The target is the p30 subunit of RNase P from the archaeon Acidianus, or possibly one domain of it. RNase P is the enzyme that trims the 5′ ends of precursor tRNAs.

Target sequence: MLIEPCILNFKIKHFLKKAGYDEAFIESKDSNSRISRITIVAKDKNTLFNNIKLYSGNKLIFCKPLTEEILRICVSYNKVNAITVDNVNFHLFKRRAMLNLIRLHDKTIEVILPYSSSYIIYKFIIWGYKWIRNILFSSCAKDFNEIWNPLSKVNYLILHGADYEMATYWVFKSPQVFLNNVSSNYY

The starting design is a helical minibinder of 66 residues: MIPEESIEELFEAAKGEPEVEEALRKALEQPDKAKKVAQIQHIAFYVGGDIYEKLQEKGFFKYLLS

Here is the predicted structure of the unmutated complex.
Amino acid sequence: MLIEPCILNFKIKHFLKKAGYDEAFIESKDSNSRISRITIVAKDKNTLFNNIKLYSGNKLIFCKPLTEEILRICVSYNKVNAITVDNVNFHLFKRRAMLNLIRLHDKTIEVILPYSSSYIIYKFIIWGYKWIRNILFSSCAKDFNEIWNPLSKVNYLILHGADYEMATYWVFKSPQVFLNNVSSNYY
Amino acid sequence: MIPEESIEELFEAAKGEPEVEEALRKALEQPDKAKKVAQIQHIAFYVGGDIYEKLQEKGFFKYLLS
């Protein structure tokens, strides 16, 4: 099953099938489907835990930490399903101690393709071979022009240093692996 | 390979879908070459037929990266 991990606007859902996706995780506060997601942007513990309490069990929980303290919590806390990164918070991941912590807890990292520089994509590809066991390379699309079809994602990752096997794994397998892991823990 | 002909072929394939045409115009304005290529490949795959394969065979994406 081919999955786009991040769609911000349900109105573009109808483009997904022809773009090559069978399913998507759609950002929504109102849906109770386990394929709906919530992105928690957090600087502090109160914001993080209040939103987790509100949405846990009903949605896929993605955290975009804005401080190192919140990143450390998200890495170790099992109710956070994945950690979202782009240009805004990439600087928090540069320390080896943080990469070791991510590896230790086997936390999934979501990299936002349109809002991440080529340098960020390159670094997460390198770190994905050793430190980060599961990476989602997401469109986070609001409009048609922001949807990245699966093969354009593969080509983009190869351009940034991934071999064909890993690029196809991250695009075609990693989202399903993530969903299966979250679903097996839903009880 | 002539880039203008390749661009015209893309617009012709996108004809009749305003959101796709607008996406193509925006992709051509993308200053990051790697993202431009990814965006144009997305459109080429979306419009279907053998447009992606034709552009790849002509070296169009390699040209955009140069």
């Amino acid at each position: 099953m081919l999955i786009e991990p991040c769609i911000l606007n349900f109105k573009i859902k109808h483009f997904l099938k022809k773009a090559g996706y069978d399913e998507a995780f759609i950002e929504s506060k109102d849906s109770n489907s386990r394929i709906s997601r919530i992105t928690i942007v957090a600087k502090d513990k109160n914001t993080l835990f209040n939103n987790i309490k509100l949405y846990s069990g009903n949605k896929l929980i993605f955290c975009k930490p804005l401080t190192e303290e919140i990143l450390r919590i998200c890495v170790s806390y099992n109710k956070v399903n994945a950690i979202t990164v782009d240009n805004v918070n990439f600087h928090l991941f540069k320390r080896r101690a943080m990469l070791n912590l991510i590896r230790l807890h086997d936390k999934t990292i979501e990299v936002i393709l349109p809002y991440s520089s080529s340098y960020i994509i390159y670094k997460f590809i390198i770190w994905g071979y050793k430190w980060i066991r599961n990476i989602l390379f997401s469109s986070c699309a609001k409009d048609f022009n922001e949807i990245w079809n699966p093969l354009s994602k593969v080509n983009y990752l190869i351009l940034h240093g991934a071999d064909y096997e890993m690029a196809t794994y991250w695009v075609f397998k990693s989202p399903q692996v993530f969903l299966n892991n979250v679903s097996s823990n839903y009880y | 390979m002539i880039p203008e002909e390749s661009i015209e072929e893309l617009f012709e394939a996108a004809k009749g879908e305003p959101e796709v045409e607008e996406a193509l115009r925006k992709a051509l304005e993308q200053p990051d070459k790697a993202k431009k290529v990814a965006q144009i490949q997305h459109i080429a795959f979306y419009v279907g037929g053998d447009i992606y394969e034709k552009l790849q065979e002509k070296g169009f994406f390699k040209y955009l990266l140069s």

The site on the target brings together a helical patch (F15, K18 and A19), a mostly loop segment from L113 to S118, and a stretch from F144 to H160, where a loop carrying I147, W148 and N149 lies between helical sections.

Each step makes a few substitutions in the template, meaning the best design so far, and is judged against it. All structures and binding outcomes here come from computer models of the interface, not from measurement.

## Step 1: Q41H and F45L

In the binder's third helix, Q41 hydrogen-bonds to target N155, and F45 rests against target N149 and L151. What do Q41H and F45L do?

Prediction: The pair is expected to reduce affinity sharply. The variant has no reliable placement on the target, so its contacts are unknown. Histidine may miss the bond to N155, or leucine may cover too little surface. The starting design remains the template.

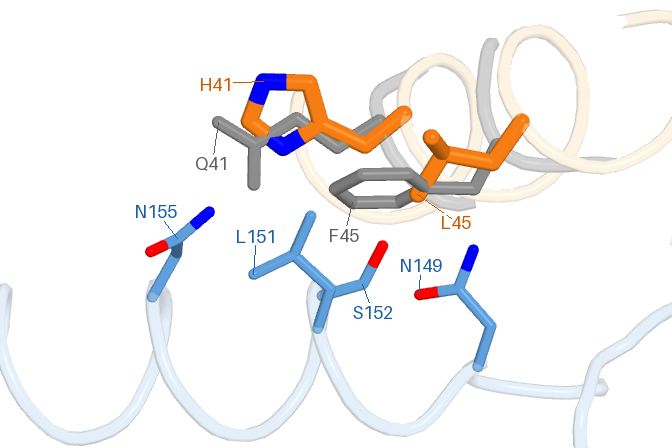
Q41H and F45L near target N149, L151 and N155, with old side chains in gray, new ones in orange and target residues in blue. The close-ups each come from a single predicted structure, whose polar contacts are dashed; the discussion ignores those that don't recur across predictions.

## Step 2: H42L, I51L and K62E

Binder H42, also in helix 3, touches target F144, I147 and N149 and hydrogen-bonds to their backbone. I51 and K62, in binder helices 4 and 5, make no lasting target contact. How do H42L, I51L and K62E fare?

Prediction: This design is expected to be a stronger binder, and it becomes the template. L42 gives up the hydrogen bonds and lies against target F144, N145 and I147. The backbone of binder A38 gains a bond to target S152, while binder K35 loses contact with target Y156. Leucine plausibly suits its nonpolar neighbors, though the other substitutions may contribute.

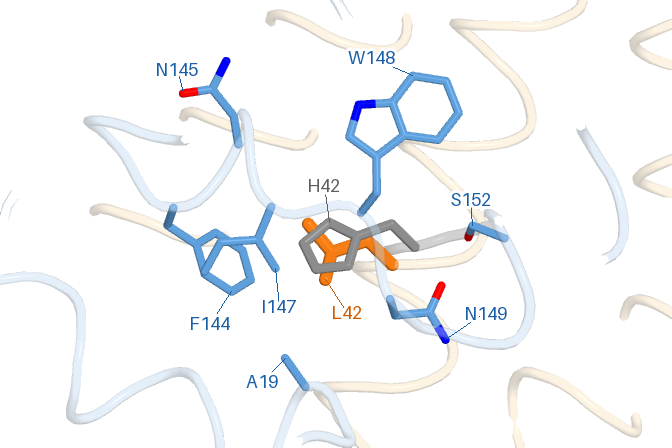
H42L beside target F144, N145, I147 and N149.

## Step 3: E8K and Q56K

Neither E8 in binder helix 1 nor Q56 in helix 4 has a consistent partner on the target. Do E8K and Q56K matter?

Prediction: The predicted effect is positive, and both lysines are carried forward. Neither makes a steady contact, and the bond from binder A38 to target S152 disappears. The contacts do not explain the gain; a more positive overall charge is one possibility.

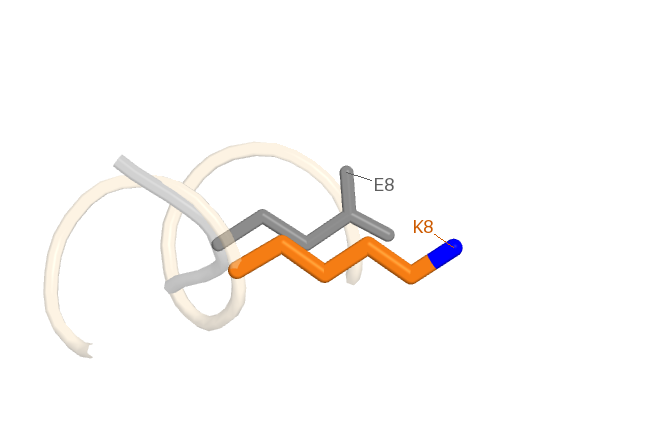
E8K, with no target residue close enough to be drawn.

## Step 4: A38P and L42H

Binder A38 sits against target W148, and L42 now touches target F144, I147 and N149. What follows from A38P and L42H?

Prediction: The variant is predicted to bind far more weakly and is dropped. No dependable complex emerges. Histidine was compatible with the starting interface, so suspicion falls mainly on proline, which lacks a backbone NH and could distort helix 3.

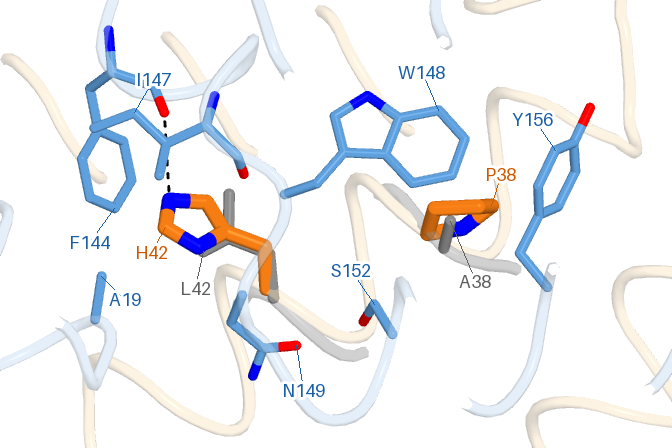
L42H and A38P near target F144, I147, W148 and N149.

## Step 5: A38S and F45Y

In this template, A38 meets target W148 and F45 leans on target A19. What if A38S and F45Y add a hydroxyl to each?

Prediction: The predicted effect is strongly negative, so the template stays. The binder's position becomes uncertain. Either hydroxyl could be costly if buried without a hydrogen-bond partner.

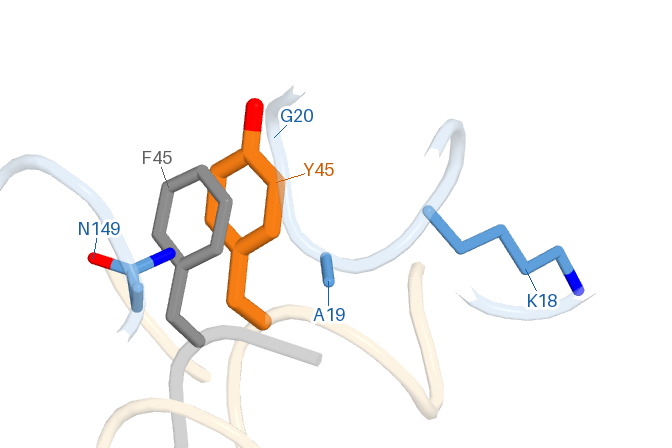
F45Y near target K18, A19, G20 and N149.

## Step 6: E19Y, Q39H and Q41S

Binder E19, in helix 2, contacts target F15. In helix 3, Q39 grazes target N145 and Q41 bonds to target N155. What comes of E19Y, Q39H and Q41S?

Prediction: Together they are predicted to weaken binding greatly, and none is kept. The model finds no convincing fit. Serine may be too short to reach N155, although either new ring could also interfere.

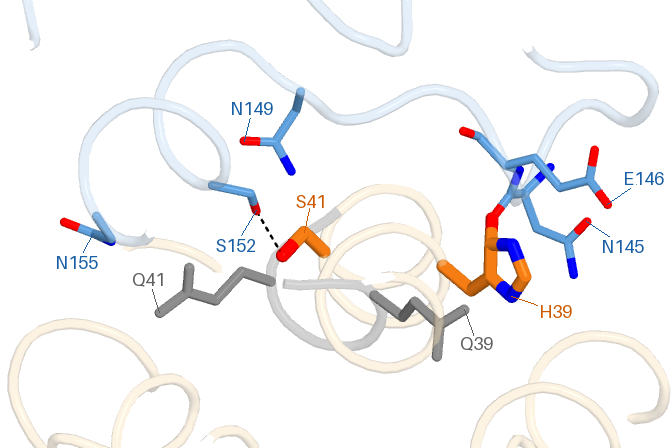
Q41S and Q39H near target N145, E146, S152 and N155.

## Step 7: L42N and Y46W

Binder L42 touches target F144, I147 and N149. One helical turn along, Y46 lies against target F15, K18, A19 and F144. How does the interface respond to L42N and Y46W?

Prediction: The design is predicted to bind more tightly and becomes the template. N42 contacts target W148, hydrogen-bonds to the backbone of target N149, and bonds to target S152 through both its side chain and its backbone. W46 covers the same residues as tyrosine did, with a larger ring system.

Elsewhere, binder K35 trades its bond to the target P114 backbone for one to Y156. Binder E19 shifts from target F15 to F144, and binder A23 leaves F144. A compact amide seems well matched to the polar groups around the loop, and an indole to the largely nonpolar patch, but their contributions cannot be separated.

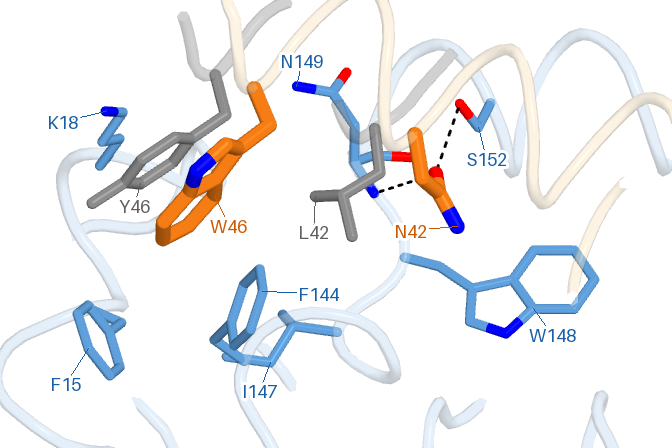
L42N and Y46W among target F15, K18, F144, W148, N149 and S152.

## Step 8: N42E, F45Y and W46S

Binder N42 bonds to target N149 and S152, F45 touches target N149 and L151, and W46 covers the target patch around F15 and F144. What happens with N42E, F45Y and W46S?

Prediction: A much weaker binder is expected, and the template is unchanged. No trustworthy arrangement is found. Likely liabilities include losing the large ring at 46 and bringing a negative charge close to the target backbone.

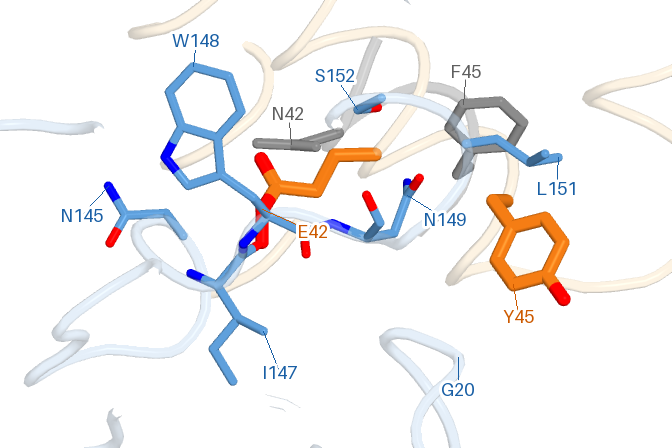
N42E and F45Y near target W148, N149, L151 and S152.

## Step 9: K35N, N42W and F45T

Binder K35 lies along target P114 and Y156, bonding to Y156 and the S116 backbone. Binder N42 and F45 both meet target N149. What is the effect of K35N, N42W and F45T?

Prediction: This set is expected to reduce affinity severely and is discarded. With the complex unresolved, the cause is open: asparagine may lack lysine's reach, tryptophan may crowd the loop, and threonine offers little surface.

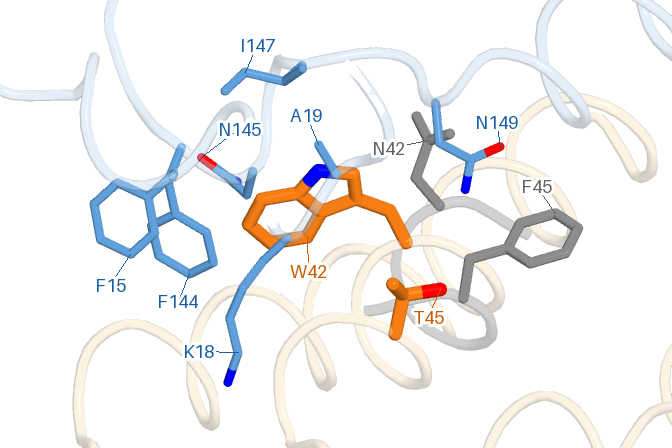
N42W and F45T near target A19, F144, I147 and N149.

## Step 10: K35E and Y52R

Binder K35 bonds to target S116 and Y156, while Y52 reaches from helix 4 to bond with target N155. How do the charge changes K35E and Y52R play out?

Prediction: Binding is predicted to weaken greatly, so the template holds. The binder has no well-defined position. Glutamate cannot donate a hydrogen bond to a backbone carbonyl as lysine can, and arginine may not reproduce tyrosine's geometry.

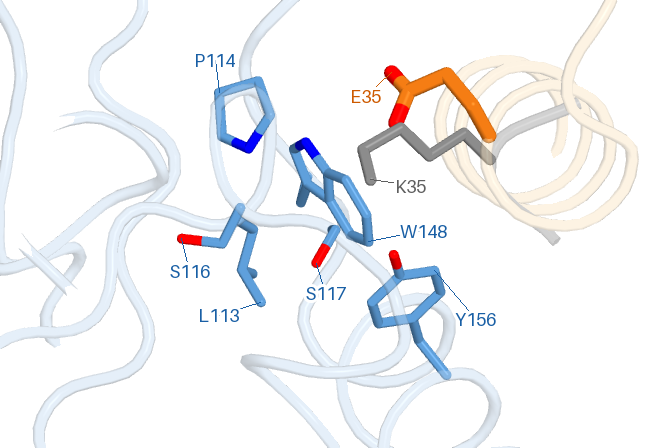
K35E, laid onto the earlier design's pose, near target P114, S116, W148 and Y156.

## Step 11: K35L and F45W

Binder K35 makes both polar and nonpolar contacts around target P114, S116 and Y156, and F45 rests on target N149 and L151. What about the hydrophobic pair K35L and F45W?

Prediction: The predicted effect is large and negative, and neither is retained. The new contacts cannot be read reliably. Leucine has no side-chain group to make lysine's hydrogen bonds, and tryptophan may be too bulky at 45.

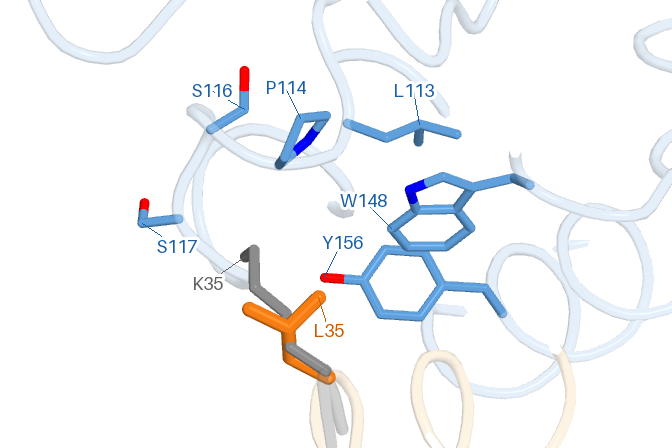
K35L beside target P114, S116, W148 and Y156.

## Step 12: E19L and W46M

Binder E19 touches target F144, and W46 spans target F15, K18, A19 and F144. Where do E19L and W46M lead?

Prediction: The variant is expected to be a far weaker binder and is set aside. L19 still meets target F144, while M46 keeps K18 and F144 but loses F15 and A19. This suggests that a slim, flexible chain cannot cover the patch as a broad ring does, though E19L may share the blame.

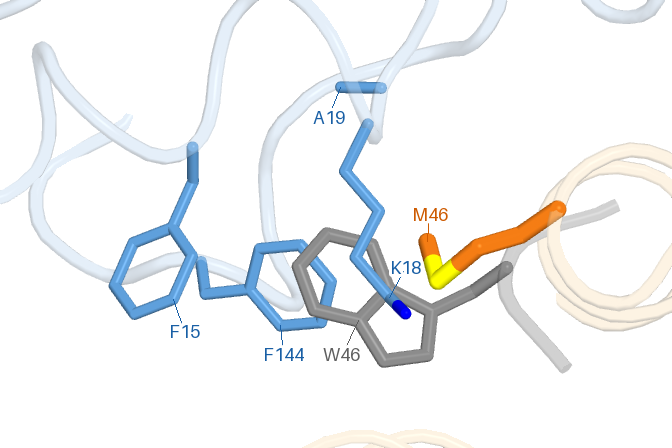
W46M with target F15, K18, A19 and F144.

## Step 13: K35R, Q41M and N42H

Along binder helix 3, K35 hydrogen-bonds to target S116 and Y156, Q41 to target N155, and N42 to target N149 and S152. What do K35R, Q41M and N42H bring?

Prediction: The design is predicted to bind much more weakly, leaving the template in place. Its docking is uncertain. Methionine removes the amide that bonds to N155, and the larger arginine and histidine may shift the other polar contacts.

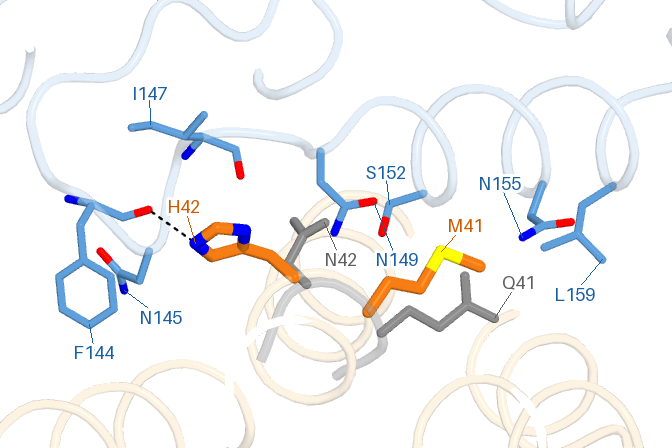
N42H and Q41M near target F144, N149, S152 and N155.

## Step 14: E19I, A34T and W46F

Binder E19 and W46 share target F144, and A34 in helix 3 sits against target Y156. How do E19I, A34T and W46F perform?

Prediction: They are expected to reduce affinity substantially and are not adopted. No clear binding mode appears. Phenylalanine resembles the tyrosine that earlier templates carried at 46, so ring size may not be the whole story; the β-branched isoleucine and threonine could fit poorly in their helices.

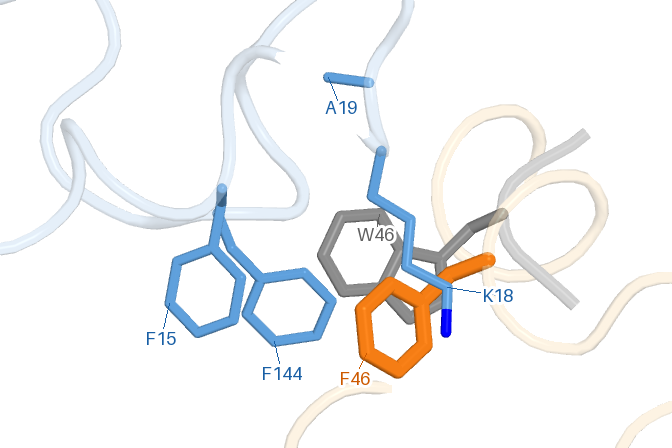
W46F facing target F15, K18, A19 and F144.

## Step 15: D32T, Q41P and F45Y

D32, in a binder loop, only brushes target S118. Binder Q41 bonds to target N155, and F45 contacts target N149 and L151. What results from D32T, Q41P and F45Y?

Prediction: Far weaker binding is predicted, and the template stands. The model cannot place this variant with confidence. Proline is a likely cause, since it removes the amide and can kink helix 3, but it is not tested alone.

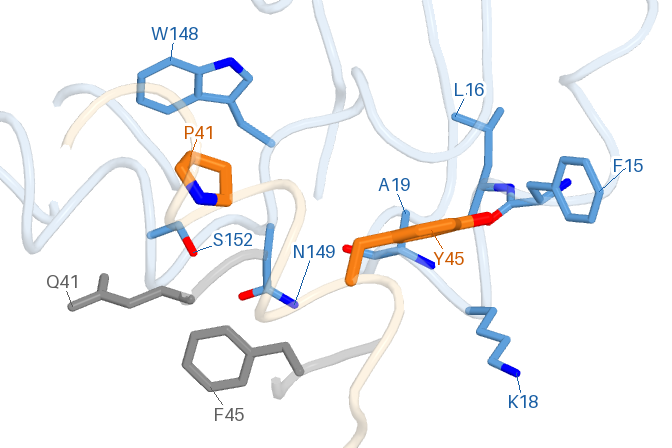
F45Y and Q41P, laid onto the earlier design's pose, with target A19, W148, N149 and S152.

## Step 16: N42S and W46E

Binder N42 bonds to target N149 and S152, and W46 lies across the patch that includes target K18. What do N42S and W46E change?

Prediction: The predicted effect is strongly negative, and both are dropped. The bound geometry is unclear. Glutamate could in principle pair with K18, but probably cannot replace the ring's nonpolar contact, and serine may not bridge N149 and S152.

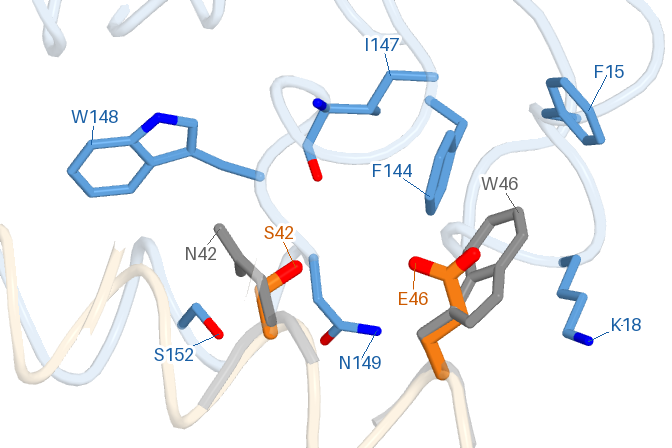
N42S and W46E, laid onto the earlier design's pose, near target F15, K18, F144, N149 and S152.

## Step 17: A34M and F45V

Binder A34 touches target Y156, and F45 touches target N149 and L151. What if A34M enlarges one side chain while F45V shrinks the other?

Prediction: This variant is expected to be a much weaker binder and is not kept. It yields no credible complex. Methionine may lack room beside Y156, or valine may fall short of the surface that phenylalanine covers.

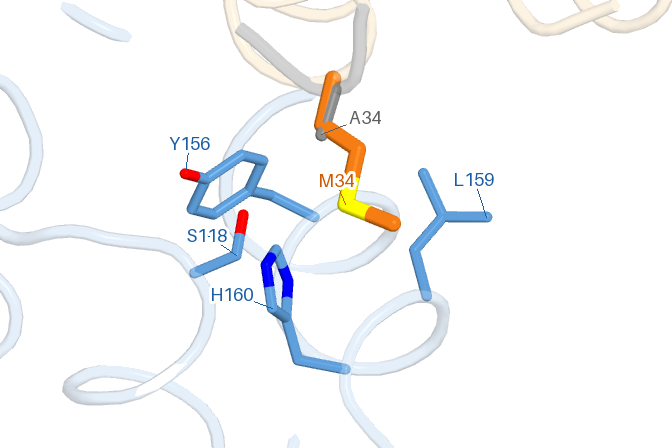
A34M near target S118, Y156, L159 and H160.

## What this target wants

The best design is the template from step 7, which is predicted to bind far more tightly than the start. It carries E8K, H42N, Y46W, I51L, Q56K and K62E.

Final sequence: MIPEESIKELFEAAKGEPEVEEALRKALEQPDKAKKVAQIQNIAFWVGGDLYEKLKEKGFFEYLLS

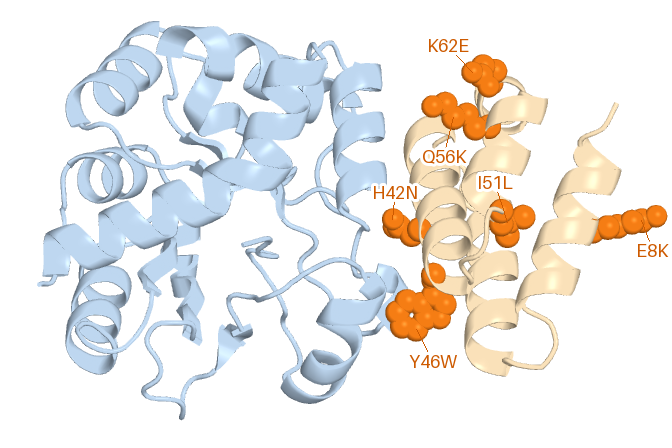
The final complex, with the target in pale blue, the binder in pale orange and side chains that differ from the start as orange spheres.

The predictions favor an interface built on binder helix 3, with polar side chains of the right reach. These are a lysine at 35 for target Y156 and the S116 backbone, a glutamine at 41 for target N155, and a compact asparagine at 42 for target N149 and S152. Leucine is also workable at 42, using nonpolar contact instead.

For packing, they favor small alanines at 34 and 38 against target Y156 and W148, phenylalanine at 45 against target N149 and L151, and a broad aromatic ring at 46 over target F15, K18, A19 and F144. Around this core, binder E19, V20 and A23 meet the target's F144 and N145 region, Y52 bonds to target N155, and L65 touches target L159. The lysine pair at 8 and 56 is favored too, without any steady contact.

The predictions disfavor designs that put proline in helix 3, enlarge its two contact alanines, replace K35, Q41 or F45, or remove the ring at 46. Because every step combines substitutions, these preferences are inferences from recurring patterns, not verdicts on single residues.